Interviewer: We have a nanobody against an acyl-CoA N-acyltransferase (NAT) superfamily protein from Medicago truncatula, with each chain numbered sequentially.

The target: MANIVGSGSPMIVWNEGTKRFETEDKKAYLEYVLRDNGKVLDLVHTFVPPSKRGLGLASHLTLAAFNHATSHSLSVIPTCSYISETFLPKNPSWNSVVYKESGQSHI

The starting design: QVQLQESGGGLVQAGGSLRLSCAASGSISSLDSGGWYRQAPGKQREFVAISVTSPTLYAGSVKGRFTISRDNAKNTVYLQMNSLEPEDTAVYYCNVLAGRVYYWGQGTQVTVSA

How does it sit?

Designer: All structures and binding effects here are computed, and none is measured. The binder's CDR3 runs along a target strand, with backbone hydrogen bonds from R100 to target W14 and from Y102 to target I12. Along a target helix, binder Y37 and N95 hydrogen-bond to N67, while I50 and V52 of CDR2 meet T70 and S71. Framework Y37 and F47 rest against target W94. Each design is compared with the best so far, the reference.

Interviewer: What does R to Y at position 100 do?

Designer: The prediction is about level, so the reference stays. Tyrosine gives up arginine's contact and salt bridge with target E16, but keeps the backbone hydrogen bond and side-chain contact with W14. That suggests the charge pair is dispensable, at least when a ring lies against the tryptophan.

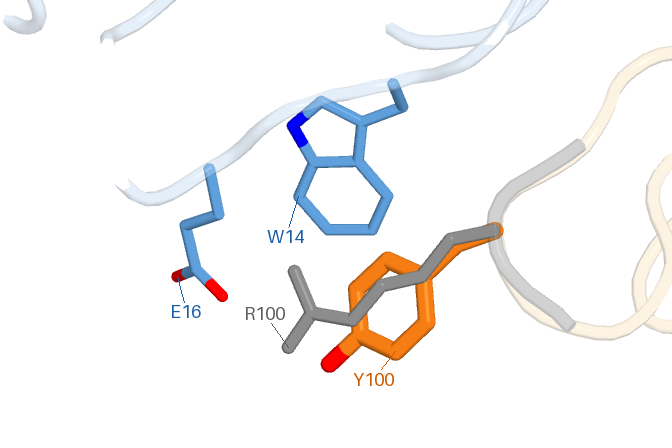
R to Y at position 100 beside target W14 and E16, with the old side chain gray, the new one orange and target residues blue. Here and below, any dashes link polar atoms that lie close in one sampled model; the discussion ignores those that don't recur across predictions.

Interviewer: And P to N at position 55, with L to F at position 57?

Designer: That design comes out far behind in the prediction, with no reliable placement on the target. In CDR2, P55 has no lasting target contact and L57 only grazes target T70. Losing proline's rigidity or adding a ring could disturb the loop, but the two effects can't be separated.

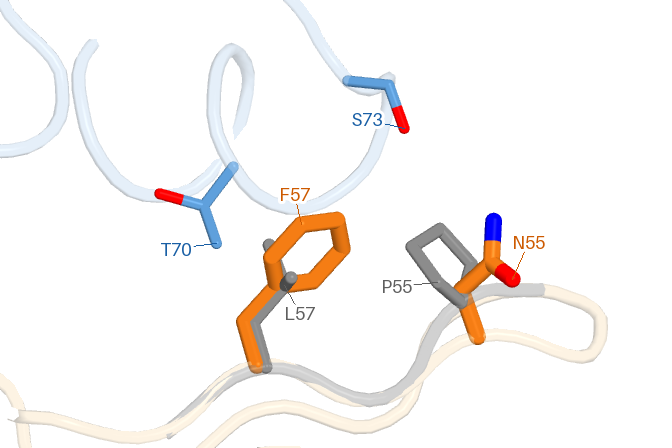
P to N at position 55 and L to F at position 57, overlaid on the earlier pose, with target T70 and S73.

Interviewer: What about Y to F at position 102?

Designer: It is predicted to bind more tightly and becomes the reference. Removing the hydroxyl costs a hydrogen bond to target H68, but the ring stays against F21, A64, N67 and H68. It keeps the backbone bond to I12 and now also presses against that residue. This partly hydrophobic pocket between strand and helix seems to suit a plain aromatic ring.

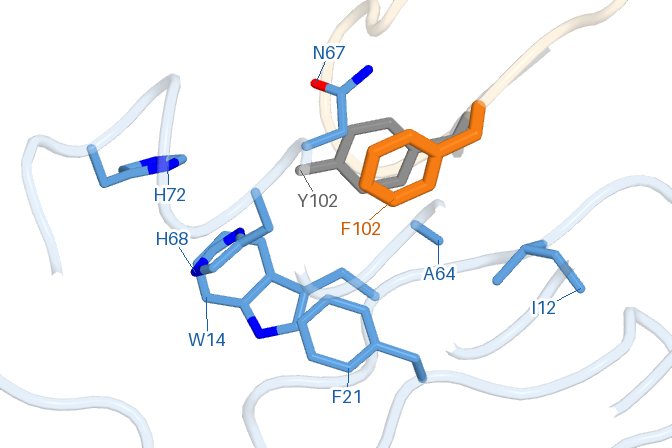
Y to F at position 102 among target I12, W14, F21, A64, N67, H68 and H72.

Interviewer: How does Y to G at position 58 fare?

Designer: It is expected to be a much weaker binder, and its position on the target is uncertain. Y58 only brushes target S93, so contacts don't explain this. Glycine may remove support that CDR2 needs to hold its shape.

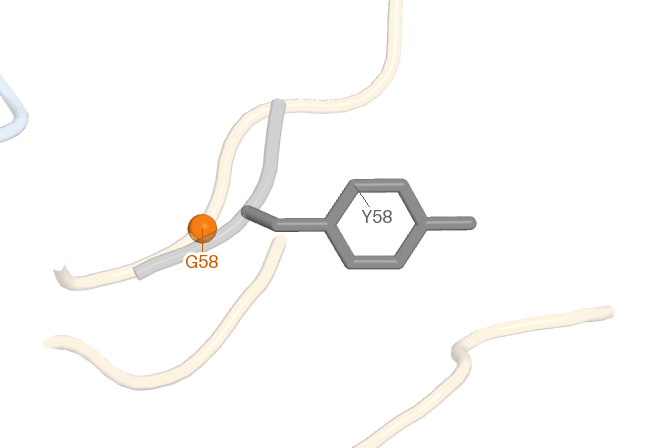
Y to G at position 58, with no target residue near enough to draw.

Interviewer: Take F to D at position 102.

Designer: The prediction puts it far behind, without a dependable binding arrangement. Aspartate replaces the ring lying against target I12, F21 and A64 with a short, charged group. It would probably leave space unfilled and be costly to strip of water.

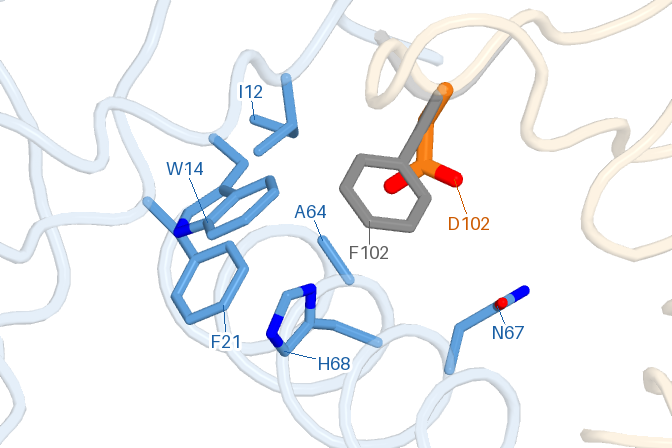
F to D at position 102, overlaid on the earlier pose, with target I12, W14, F21, A64, N67 and H68.

Interviewer: What happens with A to Y at position 59 and F to L at position 102?

Designer: Much weaker binding is predicted, and no clear pose emerges. A59 in CDR2 just skims target S93, and tyrosine adds considerable bulk there. Leucine keeps position 102 hydrophobic but lacks the flat ring. Either could be responsible.

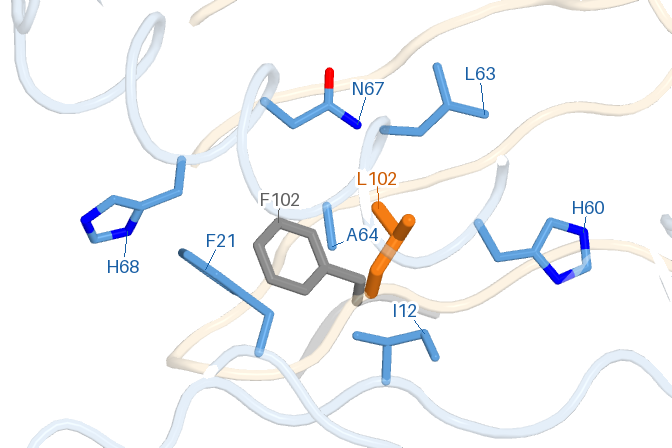
F to L at position 102 with target I12, F21, H60, L63, A64, N67 and H68.

Interviewer: And F to H at position 102?

Designer: This comes out far behind in the prediction, with its placement unresolved. Histidine is aromatic, but smaller and more polar than phenylalanine. A ring alone evidently isn't enough beside target I12 and F21, where size and nonpolar surface probably matter too.

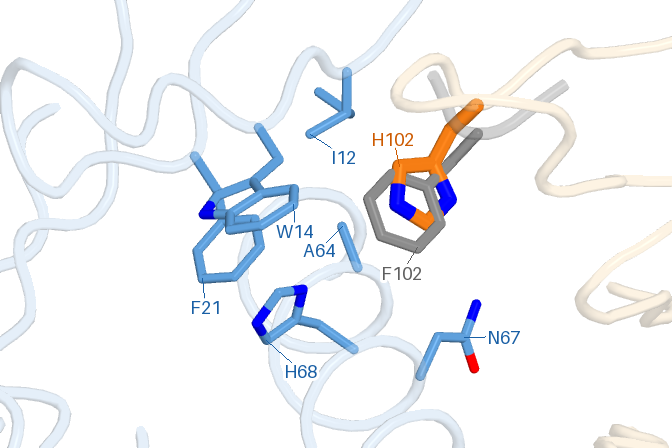
F to H at position 102 with target I12, W14, F21, A64, N67 and H68.

Interviewer: Suppose we combine S to Y at position 33 with R to V at position 100.

Designer: The pair is predicted to bind far more weakly, and the model can't place it convincingly. In the reference, S33 of CDR1 hydrogen-bonds to target N67, while R100 lies against W14 and pairs with E16. Tyrosine might crowd the helix, or short valine might cover W14 poorly. Losing the salt bridge is an unlikely full explanation, since tyrosine at 100 manages without it.

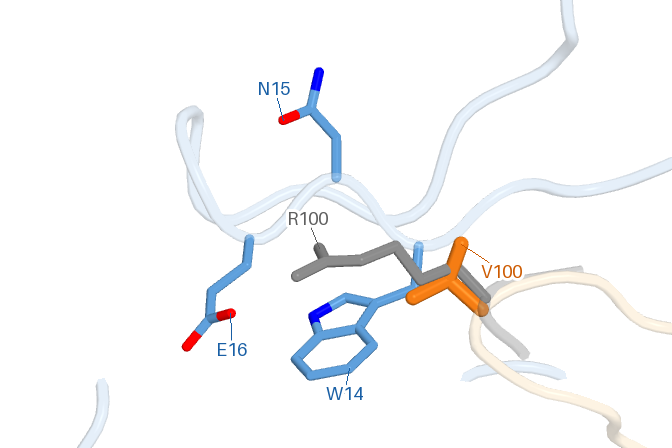
R to V at position 100 with target W14, N15 and E16.

Interviewer: What of V to F at position 101, with F to V at position 102?

Designer: Expect a much weaker binder, with no trustworthy pose. The swap puts a large ring where valine meets target M11 and V13, and a small side chain where phenylalanine fills the pocket. Neighbors on a strand point opposite ways, so one probably can't replace the other, though neither substitution is isolated here.

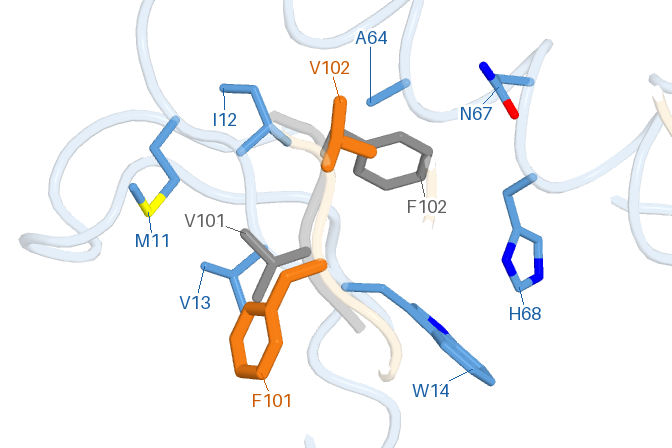
V to F at position 101 and F to V at position 102, overlaid on the earlier pose, with target M11, I12, V13, W14, A64, N67 and H68.

Interviewer: How about S to Q at position 33?

Designer: It falls far behind in the prediction and finds no settled position. Glutamine can form hydrogen bonds, but it is much longer than the serine that bonds to target N67. There may be too little room for it against the helix.

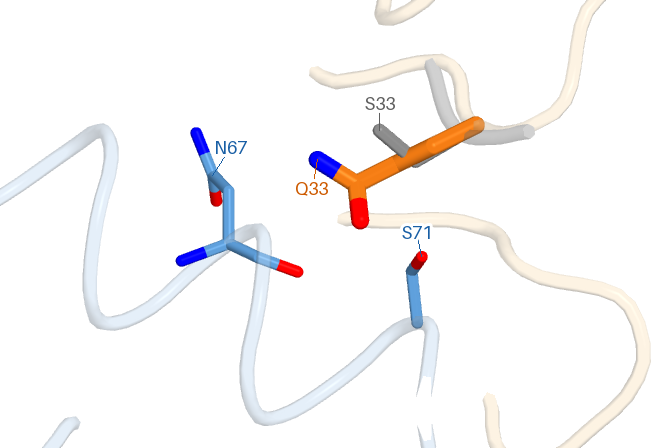
S to Q at position 33 with target N67 and S71.

Interviewer: And N to Q at position 95?

Designer: That is predicted to bind more weakly. Both amides hydrogen-bond from CDR3 to target N67, so the contacts don't account for the difference. The extra methylene may make the same bond harder to accommodate.

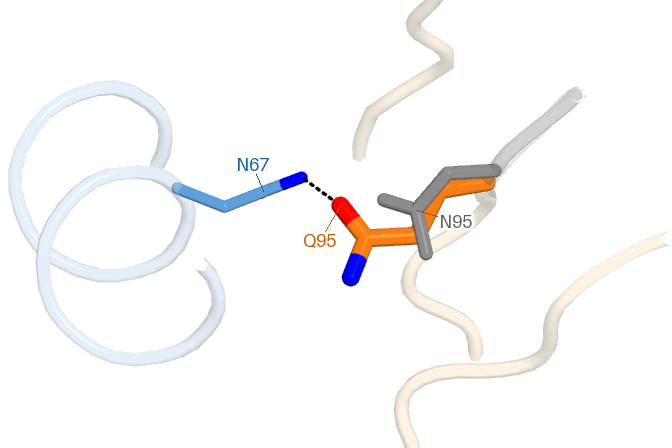
N to Q at position 95 with target N67.

Interviewer: What does V to L at position 52 give?

Designer: A far weaker binder is expected, with no reliable docking. In the reference, valine sits against target T70 and S71. Leucine is also hydrophobic but reaches farther and branches differently, so I infer a tight constraint on shape.

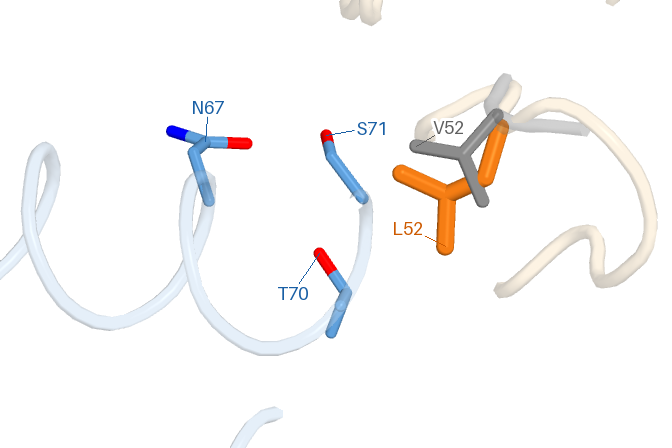
V to L at position 52 with target N67, T70 and S71.

Interviewer: And I to L at position 50?

Designer: It comes out ahead in the prediction and becomes the reference, carrying F102 along. Isoleucine here touches target N67, whereas leucine lies against T70. The two are the same size, so moving the branch outward may simply fit the helix better, with threonine's methyl group offering a nonpolar partner.

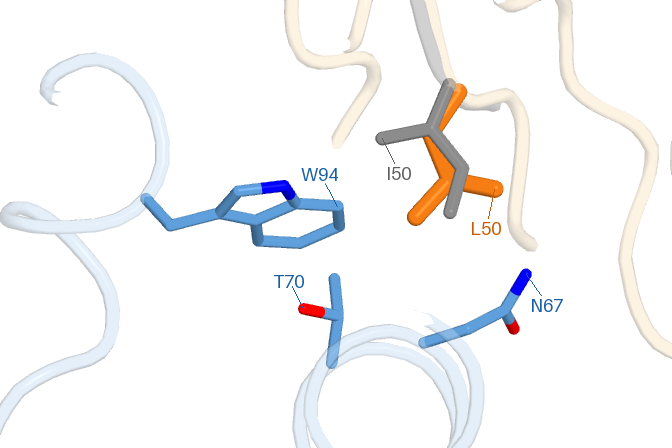
I to L at position 50 with target N67, T70 and W94.

Interviewer: What about A to Y at position 59 by itself?

Designer: The design is predicted to bind much more weakly, and its pose is uncertain. Alanine's faint contact with target S93 explains little, though tyrosine may be too bulky there. This substitution could account for the earlier result with leucine at 102, so that leucine's own effect remains unknown.

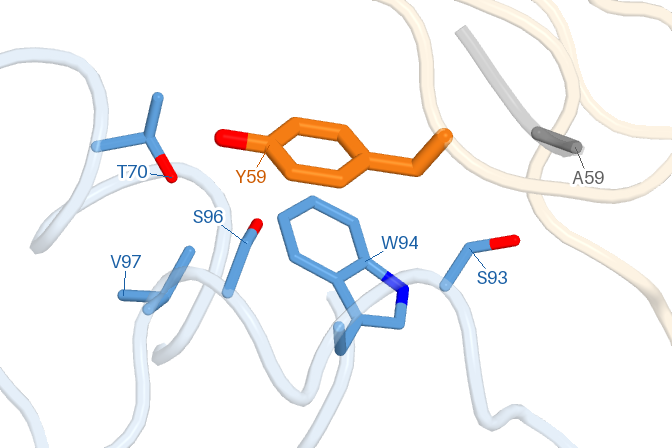
A to Y at position 59, overlaid on the earlier pose, with target T70, S93, W94, S96 and V97.

Interviewer: Consider S to P at position 33.

Designer: It comes out behind in the prediction. Proline can't make serine's hydrogen bond to target N67 and touches S71 instead. Binder Y37 gains a bond to N67, and V52 shifts from S71 to T70. Meanwhile binder V101 loses target V13 and Y103 loses M11, suggesting that a change at the helix loosens the fit along the strand.

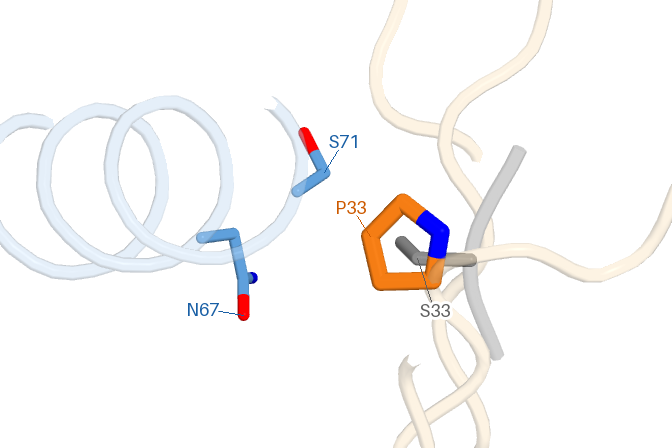
S to P at position 33 with target N67 and S71.

Interviewer: What follows from L to F at position 97 and Y to T at position 103?

Designer: This design is predicted to bind much more tightly, and both substitutions enter the reference. L97 only grazes target N67, S71 and H72, whereas F97 settles against A64, N67 and H68. T103 keeps just a trace of tyrosine's contact with target M11. Binder Y37 now hydrogen-bonds to N67, while S33 and N95 no longer do. F102 gains target L63, and binder R45 loses H60. The new ring's coverage of the helix is a plausible cause, but neither substitution appears alone.

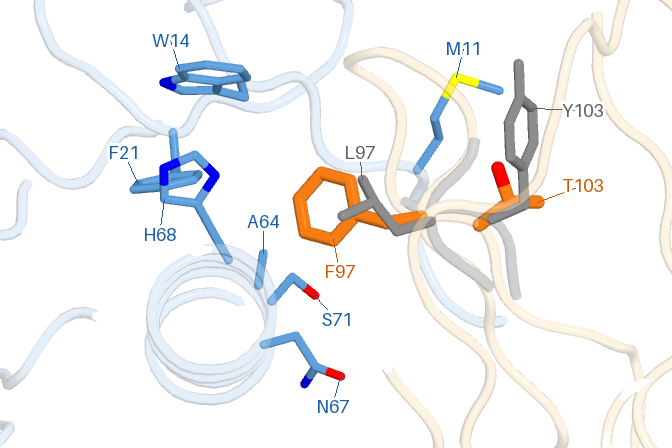
L to F at position 97 and Y to T at position 103, with target M11, W14, F21, A64, N67, H68 and S71.

Interviewer: And N to Y at position 95?

Designer: The prediction places it far behind. Tyrosine lies against target N67, which asparagine now hardly reaches. Binder S33 gains a hydrogen bond to S71, and F102 picks up F21 and H68, but F97 loses A64, N67 and H68. The added ring seems to displace F97. As with glutamine, enlarging this position is unfavorable.

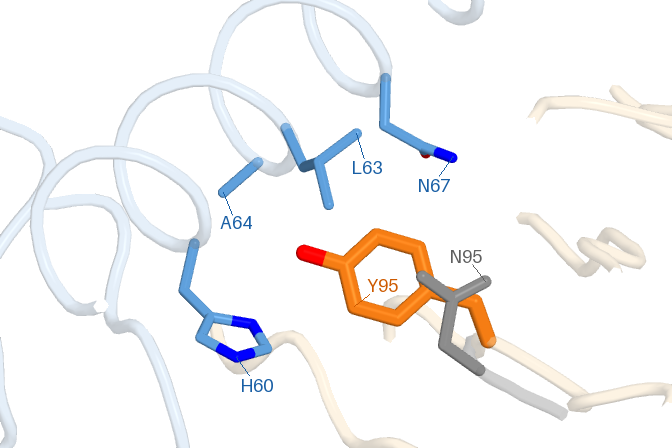
N to Y at position 95 with target H60, L63, A64 and N67.

Interviewer: Which design is best overall?

Designer: The one with I to L at position 50, L to F at position 97, Y to F at position 102 and Y to T at position 103. It is expected to be a much stronger binder than the start, and its interface is modelled with confidence.

Its sequence: QVQLQESGGGLVQAGGSLRLSCAASGSISSLDSGGWYRQAPGKQREFVALSVTSPTLYAGSVKGRFTISRDNAKNTVYLQMNSLEPEDTAVYYCNVFAGRVFTWGQGTQVTVSA

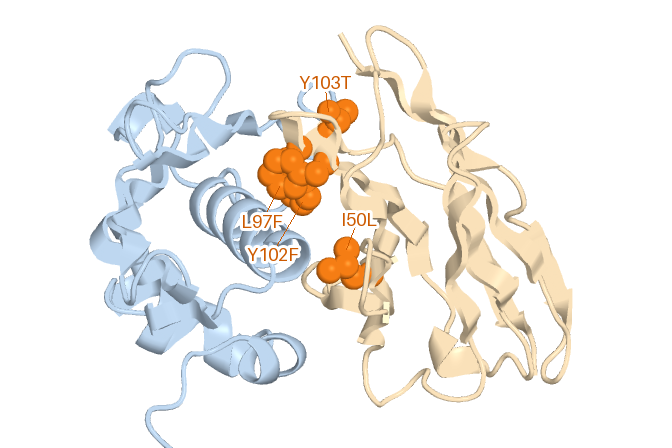
The final complex, with the target pale blue, the binder pale orange and side chains that differ from the start as orange spheres.

Interviewer: So what does this target want from a binder?

Designer: The predictions favor a CDR3 that pairs its backbone with target I12 and W14 and lays hydrophobic rings against the neighboring helix. Phenylalanine is preferred at binder position 102, beside target I12, L63, A64 and N67, over the more polar tyrosine and especially histidine or aspartate. Phenylalanine at 97 covers A64, N67 and H68, though its support comes jointly with threonine at 103. Position 100 accepts arginine or tyrosine against W14.

Near target T70 and S71, shape counts, with leucine favored at binder position 50 and valine at 52. Framework Y37 supplies a hydrogen bond to N67, Y37 and F47 cover target W94, and binder W104 meets S9, H60 and L63, although no substitution probes those roles.

The predictions also favor keeping serine at 33 and asparagine at 95. They argue against extra bulk at 33, 52, 59 and 95, and against glycine at 58, even where the original residue makes little contact with the target.